Nanobody variants against a bacterial DUF2147 domain-containing protein

The surface that this nanobody covered on its target, a bacterial DUF2147 domain-containing protein, was built from beta strands and their neighbouring loops. It offered hydrophobic side chains, charged groups and backbone available for hydrogen bonding. All structures and binding effects here were computed, not measured, with a model scoring each interface.

Target sequence: MIKSALTLSLGLLSLAAHAQMSPVGLWRSIDDESKQPKAEIRISQNAAGGLSGVVERSLQNNPNTEPNCNLCTDDRKDKPKIGMEIIRGGQQSDGKAVWEGGKILDPENGKNYSLRLTPIDGGKKLEVRGFIGAPILGRTQTWIRVQ

Starting nanobody: EVQLVESGGGLVQPGGSLRLSCAASGFTFTSDDIIHWVRRAPGKGEELVARIRLKSGKTYYADSVKGRFTISADISKNTAYLQMNSLRVEDTAVYYCARLEIDEYSLFAFPGTVHWGQGTLVTVSS

Folding the sequences together gives this model.
Amino acid sequence: MIKSALTLSLGLLSLAAHAQMSPVGLWRSIDDESKQPKAEIRISQNAAGGLSGVVERSLQNNPNTEPNCNLCTDDRKDKPKIGMEIIRGGQQSDGKAVWEGGKILDPENGKNYSLRLTPIDGGKKLEVRGFIGAPILGRTQTWIRVQ
Amino acid sequence: EVQLVESGGGLVQPGGSLRLSCAASGFTFTSDDIIHWVRRAPGKGEELVARIRLKSGKTYYADSVKGRFTISADISKNTAYLQMNSLRVEDTAVYYCARLEIDEYSLFAFPGTVHWGQGTLVTVSS
């Protein structure tokens, strides 16, 4: 059905609108204080509905030259940060445009956080909330859709 | 042992004021810390009341308390505060202090370590 929307010509761009209210896509993370872009993360979804997010590229000009996640403590230890799967899991909450239950790894410090994802602004932005324990004490970044 | 200890709660009449304190022991506040006040009213869930980022002094207040409450911190005393003015019956709750730290070496600046206080009861009643 998705590819059929491209062949019918008129009024069948619902795929684009559907994708816009989803965490799936290519996203640009933005530093809250400097307002500079930090990375591009591609989020995809498997057949079971779980999410996977991969760092496609770094946008930082940072004198930290370490390309590998040496502070990671799991299967990602000492692996390249670029290309790393940093988002694992998550499911859409019933009846809501909110994905919960997944984890996000910060490849710079190796820490894993519980993750809530909420597409906003018609899917042009993604609220990315990372937390340990209670979500009320988490912190939210707003990522900008690239694709 | 790392602890946050709240104090300053109690019974107060509507329109009154209280100042809550949140003292850290076993660690010191740094510029990478974010201090929160969270309350839980009877029969209600948790509400973020106020937050201060120590690096910038940037604050947040819930709409329900904006203009009445002021969060602050004195790093030299290792203590954060919530000044509560013009108190209302609906401000009755247990107030918790929570400390989050942010690792400066991070891509996303999510909080790494979370510490909760035990809470202090504020009752606003005539």

Numbering ran sequentially along each chain, not by an antibody scheme. At the start, binder residues 107 to 111 in CDR3 lay across the target's strands, while binder H36, L48, A98, L100 and W116 gathered around the target loop bearing I136 and L137. Every substitution was made in the binder, on the best design so far.

Variant 1. The opening combination was D103G, Y105H, S106R and A109T. The first three positions had only brushed the target around N109, while A109 made a backbone hydrogen bond to target R139. The set was predicted to be strongly deleterious, and the starting design stayed. No reliable pose emerged, so neither a contact nor a single substitution could be blamed.

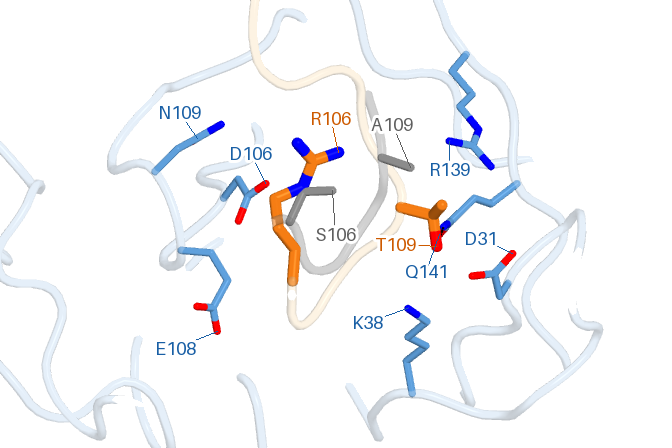
A109T and S106R are shown near target K38, D106, E108 and R139, with old side chains gray, new ones orange and target residues blue. Dashes in these pictures mark polar contacts in a single prediction; only those that persist from model to model count as bonds in the text.

Variant 2. Next came R53P, Y105V, F108H and A109F. In CDR2, R53 had formed a salt bridge with target E33. F108 had rested against target I86, I104 and W143, among others, and both it and A109 made backbone hydrogen bonds. Far inferior by the score, the variant was set aside. Its placement was uncertain, although losing a charge pair and a hydrophobic ring together could plausibly have hurt.

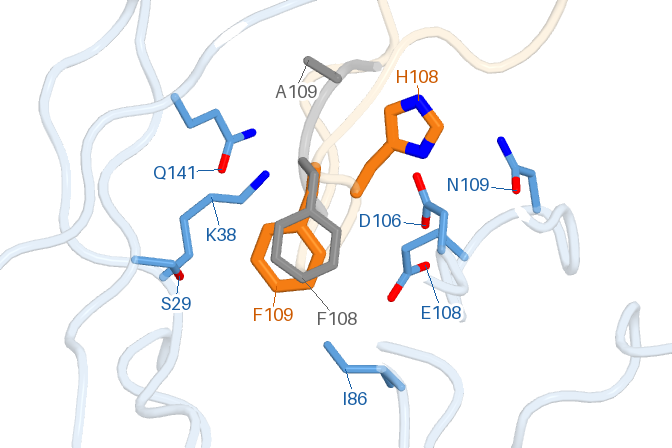
F108H and A109F appear with target K38, I86, D106 and Q141.

Variant 3. V114P changed a valine late in CDR3 that had grazed target I132 and L137. This was predicted to be highly beneficial, and it became the best design so far. The proline settled against target L137, while binder F110 lost its contact with target R139. Proline restricts the backbone, so it may have steadied the loop while presenting a nonpolar ring to the leucine.

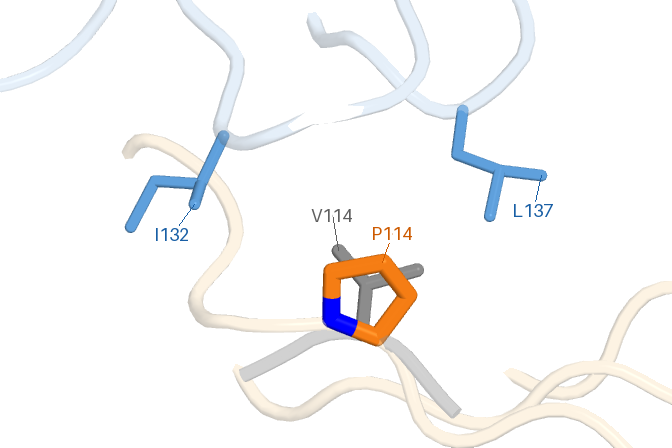
V114P is drawn beside target I132 and L137.

Variant 4. L107N replaced a CDR3 leucine that had leaned on target K38, Q60 and P107. The result was inferior by the score, and leucine stayed. Asparagine preserved the backbone hydrogen bond to target D106 but traded those packing partners for target E108, and binder A109 lost its hydrogen bond to target R139. A polar amide probably suited the proline ring and lysine stem less well.

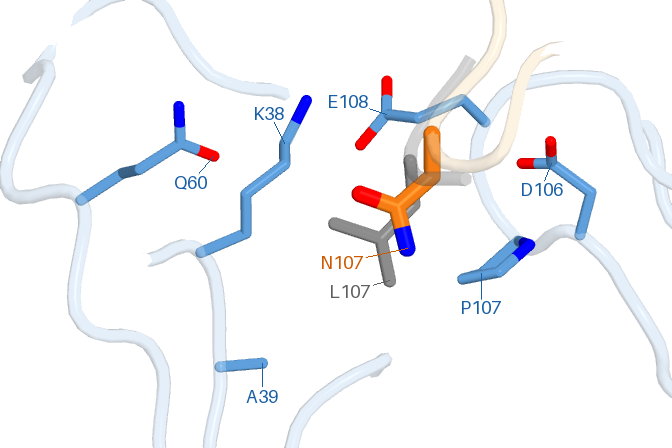
L107N is shown among target K38, Q60, D106, P107 and E108.

Variant 5. D32N, F108Q, A109Y and T113E were applied together. D32 in CDR1 had no lasting contact and T113 only skimmed target I132, whereas F108 and A109 were hydrogen bonded to the target's strands. The prediction was strongly deleterious, and none was kept. The binder could not be placed reliably. Polar glutamine facing hydrophobic residues was one possible cause, and the added bulk at 109 another.

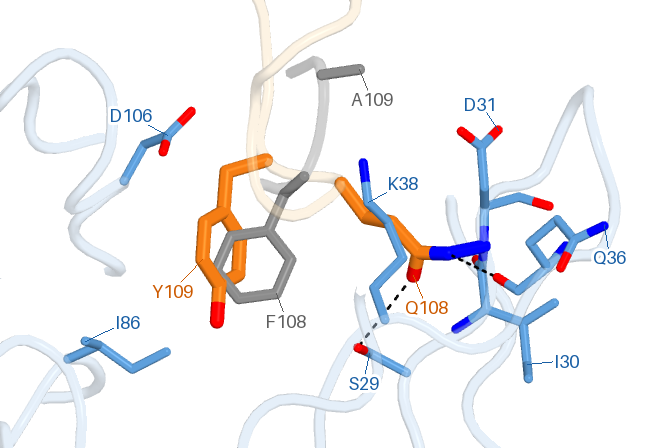
F108Q and A109Y appear near target S29, K38, I86 and D106.

Variant 6. S31L, S56T, Y105N and T113P spanned all three CDRs. Neither serine had a persistent partner, while Y105 and T113 lightly touched target E108 and I132, respectively. The variant proved superior by the score, and all four were carried forward. N105 hydrogen bonded to the backbone of target E108, P113 packed against target I132, T56 grazed target E33, and L31 remained free. Binder D103 gained a salt bridge to target K111, F110 regained target R139, and V38 replaced L48 against target I136. The new contacts at 105 and 113 looked helpful, but neither substitution was tested alone.

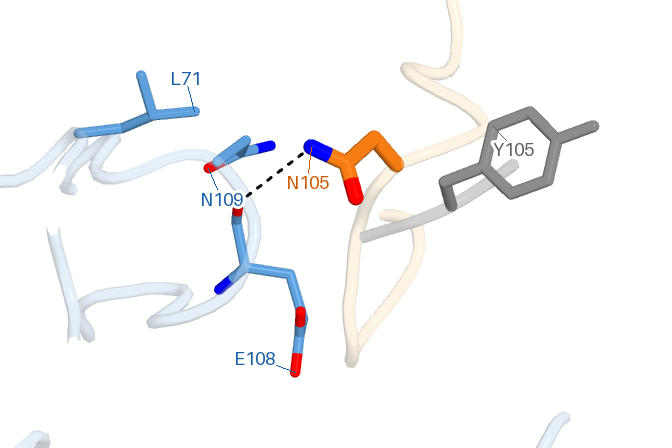
Y105N is drawn with target L71, E108 and N109.

Variant 7. N105Y, L107P, F110S and P111N all fell in CDR3. N105 and L107 had hydrogen bonded to target E108 and D106, while F110 and P111 both lay against target R139. Together the substitutions were predicted to be severely deleterious and were dropped. No dependable pose was found. Several packing side chains had changed at once, and proline also removed a backbone NH, leaving many possible causes.

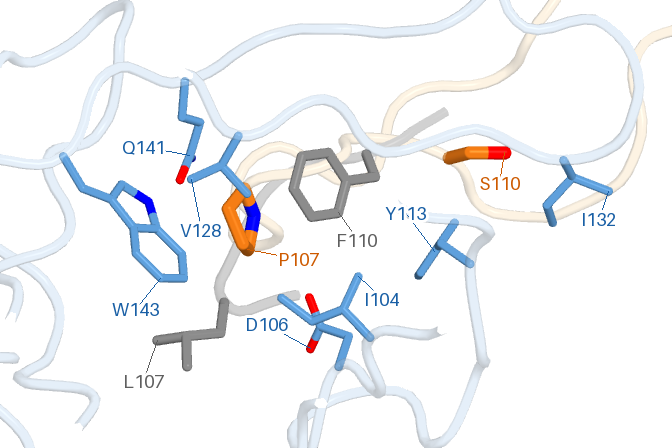
L107P and F110S are laid onto the earlier design's pose, near target I104, D106, Y113 and W143.

Variant 8. F110S was then made alone, at a ring that had covered target I104, Y113, G130 and R139. By the score it was far inferior, so phenylalanine remained. This substitution sufficed to leave the pose uncertain, probably because a small, polar serine could not fill the broad patch beneath the ring.

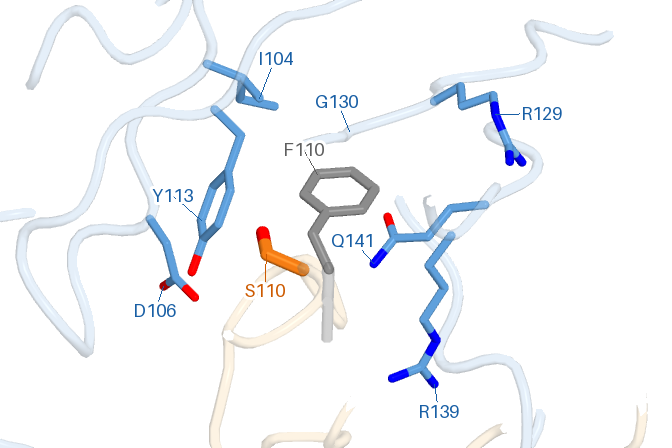
F110S is shown with target I104, Y113, G130 and R139.

Variant 9. G112Y put an aromatic side chain on a CDR3 glycine that had just reached target I132. It was predicted to be strongly deleterious and was not retained. Tyrosine packed against target K111, but binder P111 lost target G138 and R139, and N105 lost its hydrogen bond. The new contact seemed to come at the expense of the loop's fit.

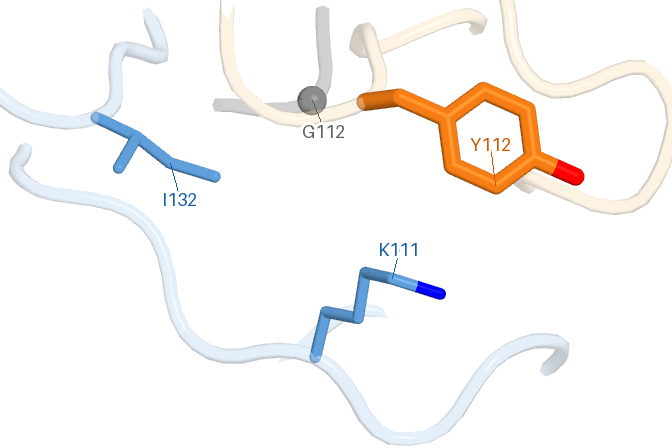
G112Y appears beside target K111 and I132.

Variant 10. F108L altered the CDR3 residue that had nestled against target I86, I104, D106, Q141 and W143. The score rated it inferior, and the best design so far stood. Leucine kept the backbone hydrogen bonds to target D106 and Q141 and packed against target I104, D106 and Y113, but no longer against I86 or W143. Hydrophobic character apparently could not make up for shorter reach.

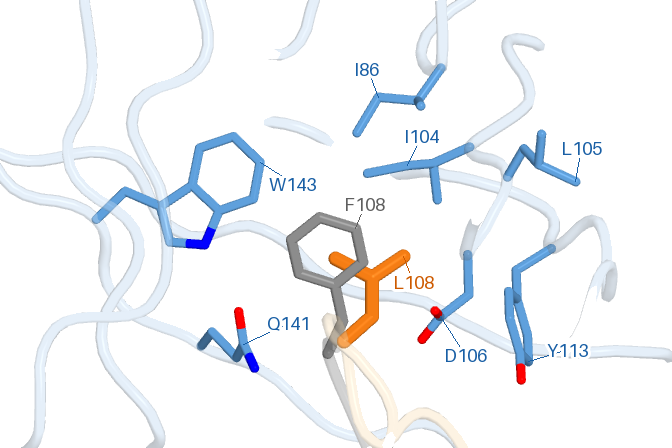
F108L is drawn among target I86, I104, D106, Y113, Q141 and W143.

Variant 11. F108G removed that same side chain from its place against target I86, I104 and W143. The predicted effect was severely deleterious, and F108 stayed. No trustworthy pose remained. Glycine presumably left the hydrophobic pocket empty and made the loop more flexible.

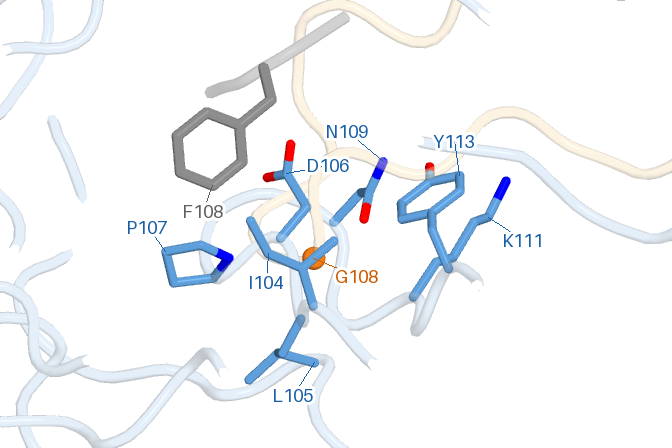
F108G is laid onto the earlier design's pose, with target I104, D106, P107 and Y113.

Variant 12. T56P, N105Y, P111Y and G112Y came as a group. T56 and G112 had made only glancing contacts, N105 had bonded to the backbone of target E108, and P111 had sat on target G138 and R139. The group was far inferior by the score and was discarded. Its pose was unresolved. G112Y had already been very costly alone and might have accounted for this, though the others could have contributed.

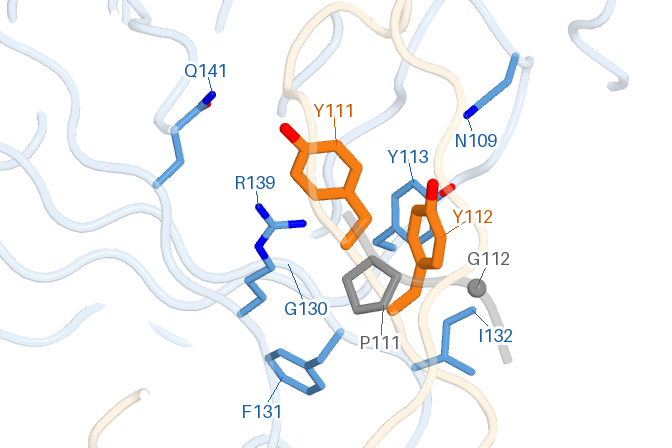
P111Y and G112Y appear near target Y113, G130, I132 and R139.

Variant 13. L100T, L107F, F108G and P113T were combined in CDR3. L100 had touched target L137, L107 target K38, Q60 and P107, F108 the hydrophobic pocket, and P113 target I132. The combination was predicted to be deleterious and was not adopted, though it cost less than F108G alone. F107 now reached target I86 and W143, along with S29, A39 and I41, while binder G108 kept the backbone hydrogen bonds. The neighbouring ring thus seemed to stand in partly for the missing one. T100 still met target L137, but T113 only brushed target I132.

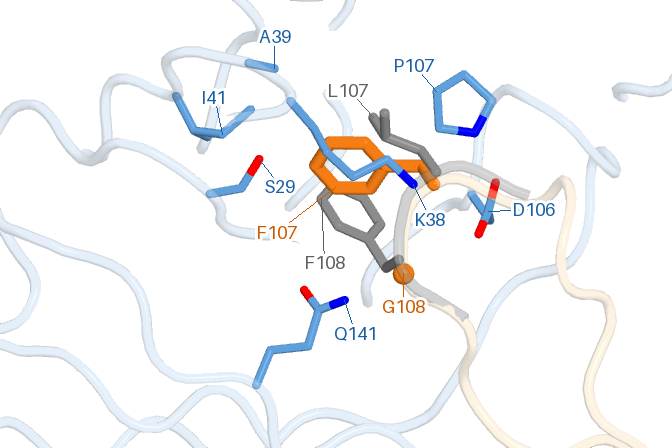
L107F and F108G are shown with target S29, K38, A39, I41, D106 and Q141.

Variant 14. P111T exchanged the CDR3 proline resting on target G138 and R139. It came out inferior by the score, so proline was retained. Threonine made only faint contact with target Y113, I132 and R139, and binder N105 lost its hydrogen bond, although D103 gained one to target Y113. Proline probably supplied both a snug surface and a useful backbone bend.

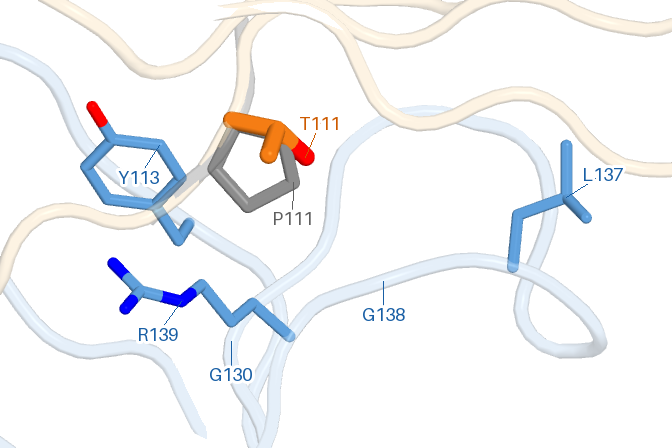
P111T is drawn near target Y113, G138 and R139.

Variant 15. R53S, I102L, F108Y and F110Y followed. R53 had paired with target E33, I102 had skimmed target R139, and both phenylalanines had pressed on target I104 and its surroundings. This set was predicted to be highly deleterious and was left behind. With no credible pose, the cause stayed open. Burying tyrosine hydroxyls without partners may have been costly, as may losing the salt bridge.

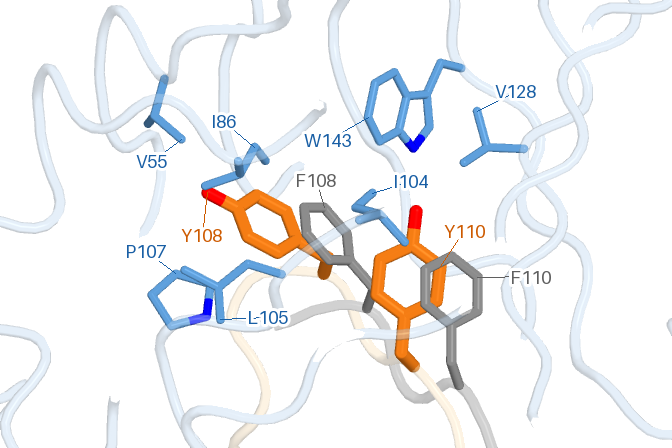
F108Y and F110Y appear among target I86, I104, V128 and W143.

Variant 16. G112V placed a branched side chain where glycine had grazed target I132. The variant was far inferior by the score, and glycine stayed. Valine only just touched target K111, while binder I102 gained packing on target R139 and N105 a backbone hydrogen bond to target N109. These contacts did not explain the drop.

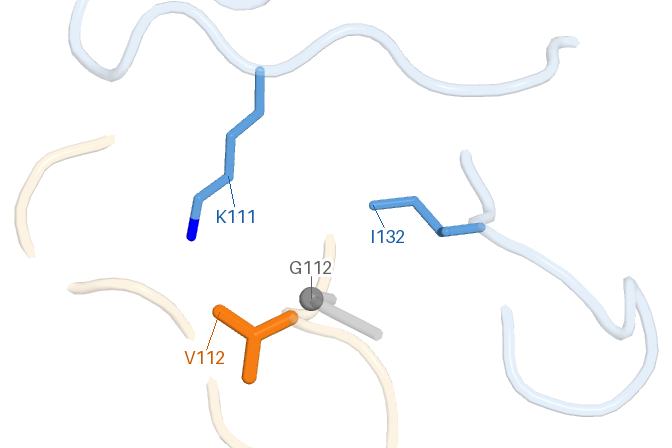
G112V is shown beside target K111 and I132.

Variant 17. G112A added a methyl group to the same glycine near target I132. It too was predicted to be strongly deleterious and was rejected. Alanine found no stable partner, and binder N105 again bonded to target N109. Since small, branched and aromatic replacements all fared badly, the loop probably needed a backbone conformation or tight turn that only glycine readily allowed.

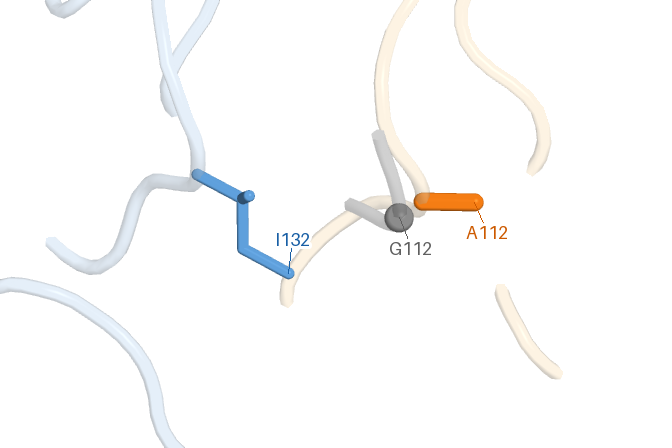
G112A is drawn with target I132.

Variant 18. L100T, by itself, shortened a residue near the start of CDR3 that had packed against target L137. It was predicted to be beneficial and was kept. Threonine held that contact, binder A98 joined it there, and framework L48 replaced V38 against target I136. The smaller side chain may have let the target loop settle more comfortably, though the contacts gave no firm explanation.

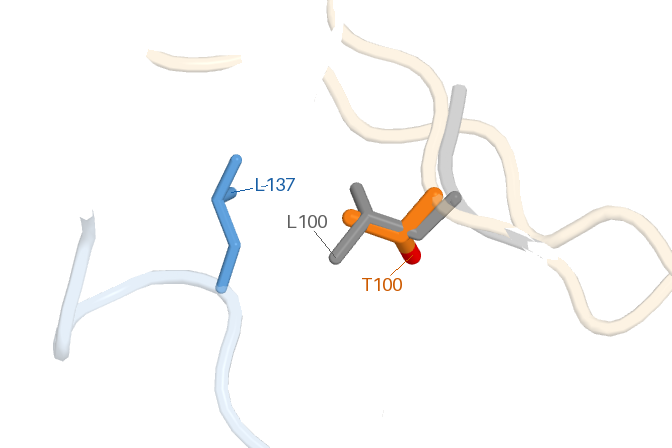
L100T appears beside target L137.

Variant 18 was the best overall and far superior to the start by the score. It carried S31L, S56T, L100T, Y105N, T113P and V114P, and its interface was modelled with confidence.

Final nanobody: EVQLVESGGGLVQPGGSLRLSCAASGFTFTLDDIIHWVRRAPGKGEELVARIRLKTGKTYYADSVKGRFTISADISKNTAYLQMNSLRVEDTAVYYCARTEIDENSLFAFPGPPHWGQGTLVTVSS

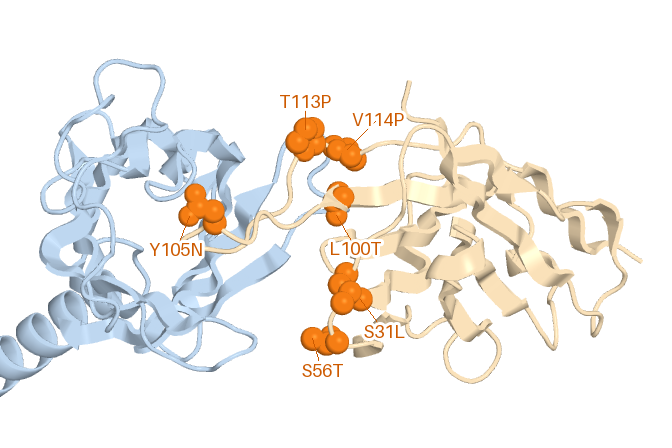
The whole final complex is shown with the target pale blue, the binder pale orange and the side chains that differ from the start as orange spheres.

What, then, did this target want from a binder? The predictions favored a CDR3 with phenylalanine at 108, reaching target I86, I104 and W143, and another at 110, covering target I104, Y113, G130 and R139. Around these they preferred a hydrophobic leucine at 107, proline at 111 and glycine at 112. Backbone hydrogen bonds from binder residues 107 to 109 held this segment to target D106, Q141 and R139.

Against target L137, the predictions favored proline at 114 strongly, and threonine over leucine at 100. Asparagine at 105 and proline at 113 were supported only as part of a group. The salt bridges from binder R53 and D103 to target E33 and K111 were present in the best design but never tested separately.

The clearest things to avoid were shrinking either phenylalanine and putting a side chain on position 112, followed by polar replacements at 107 or 111. A substitution that appeared only in an inferior combination remained unjudged, since L100T belonged to one such set and was predicted to be beneficial alone.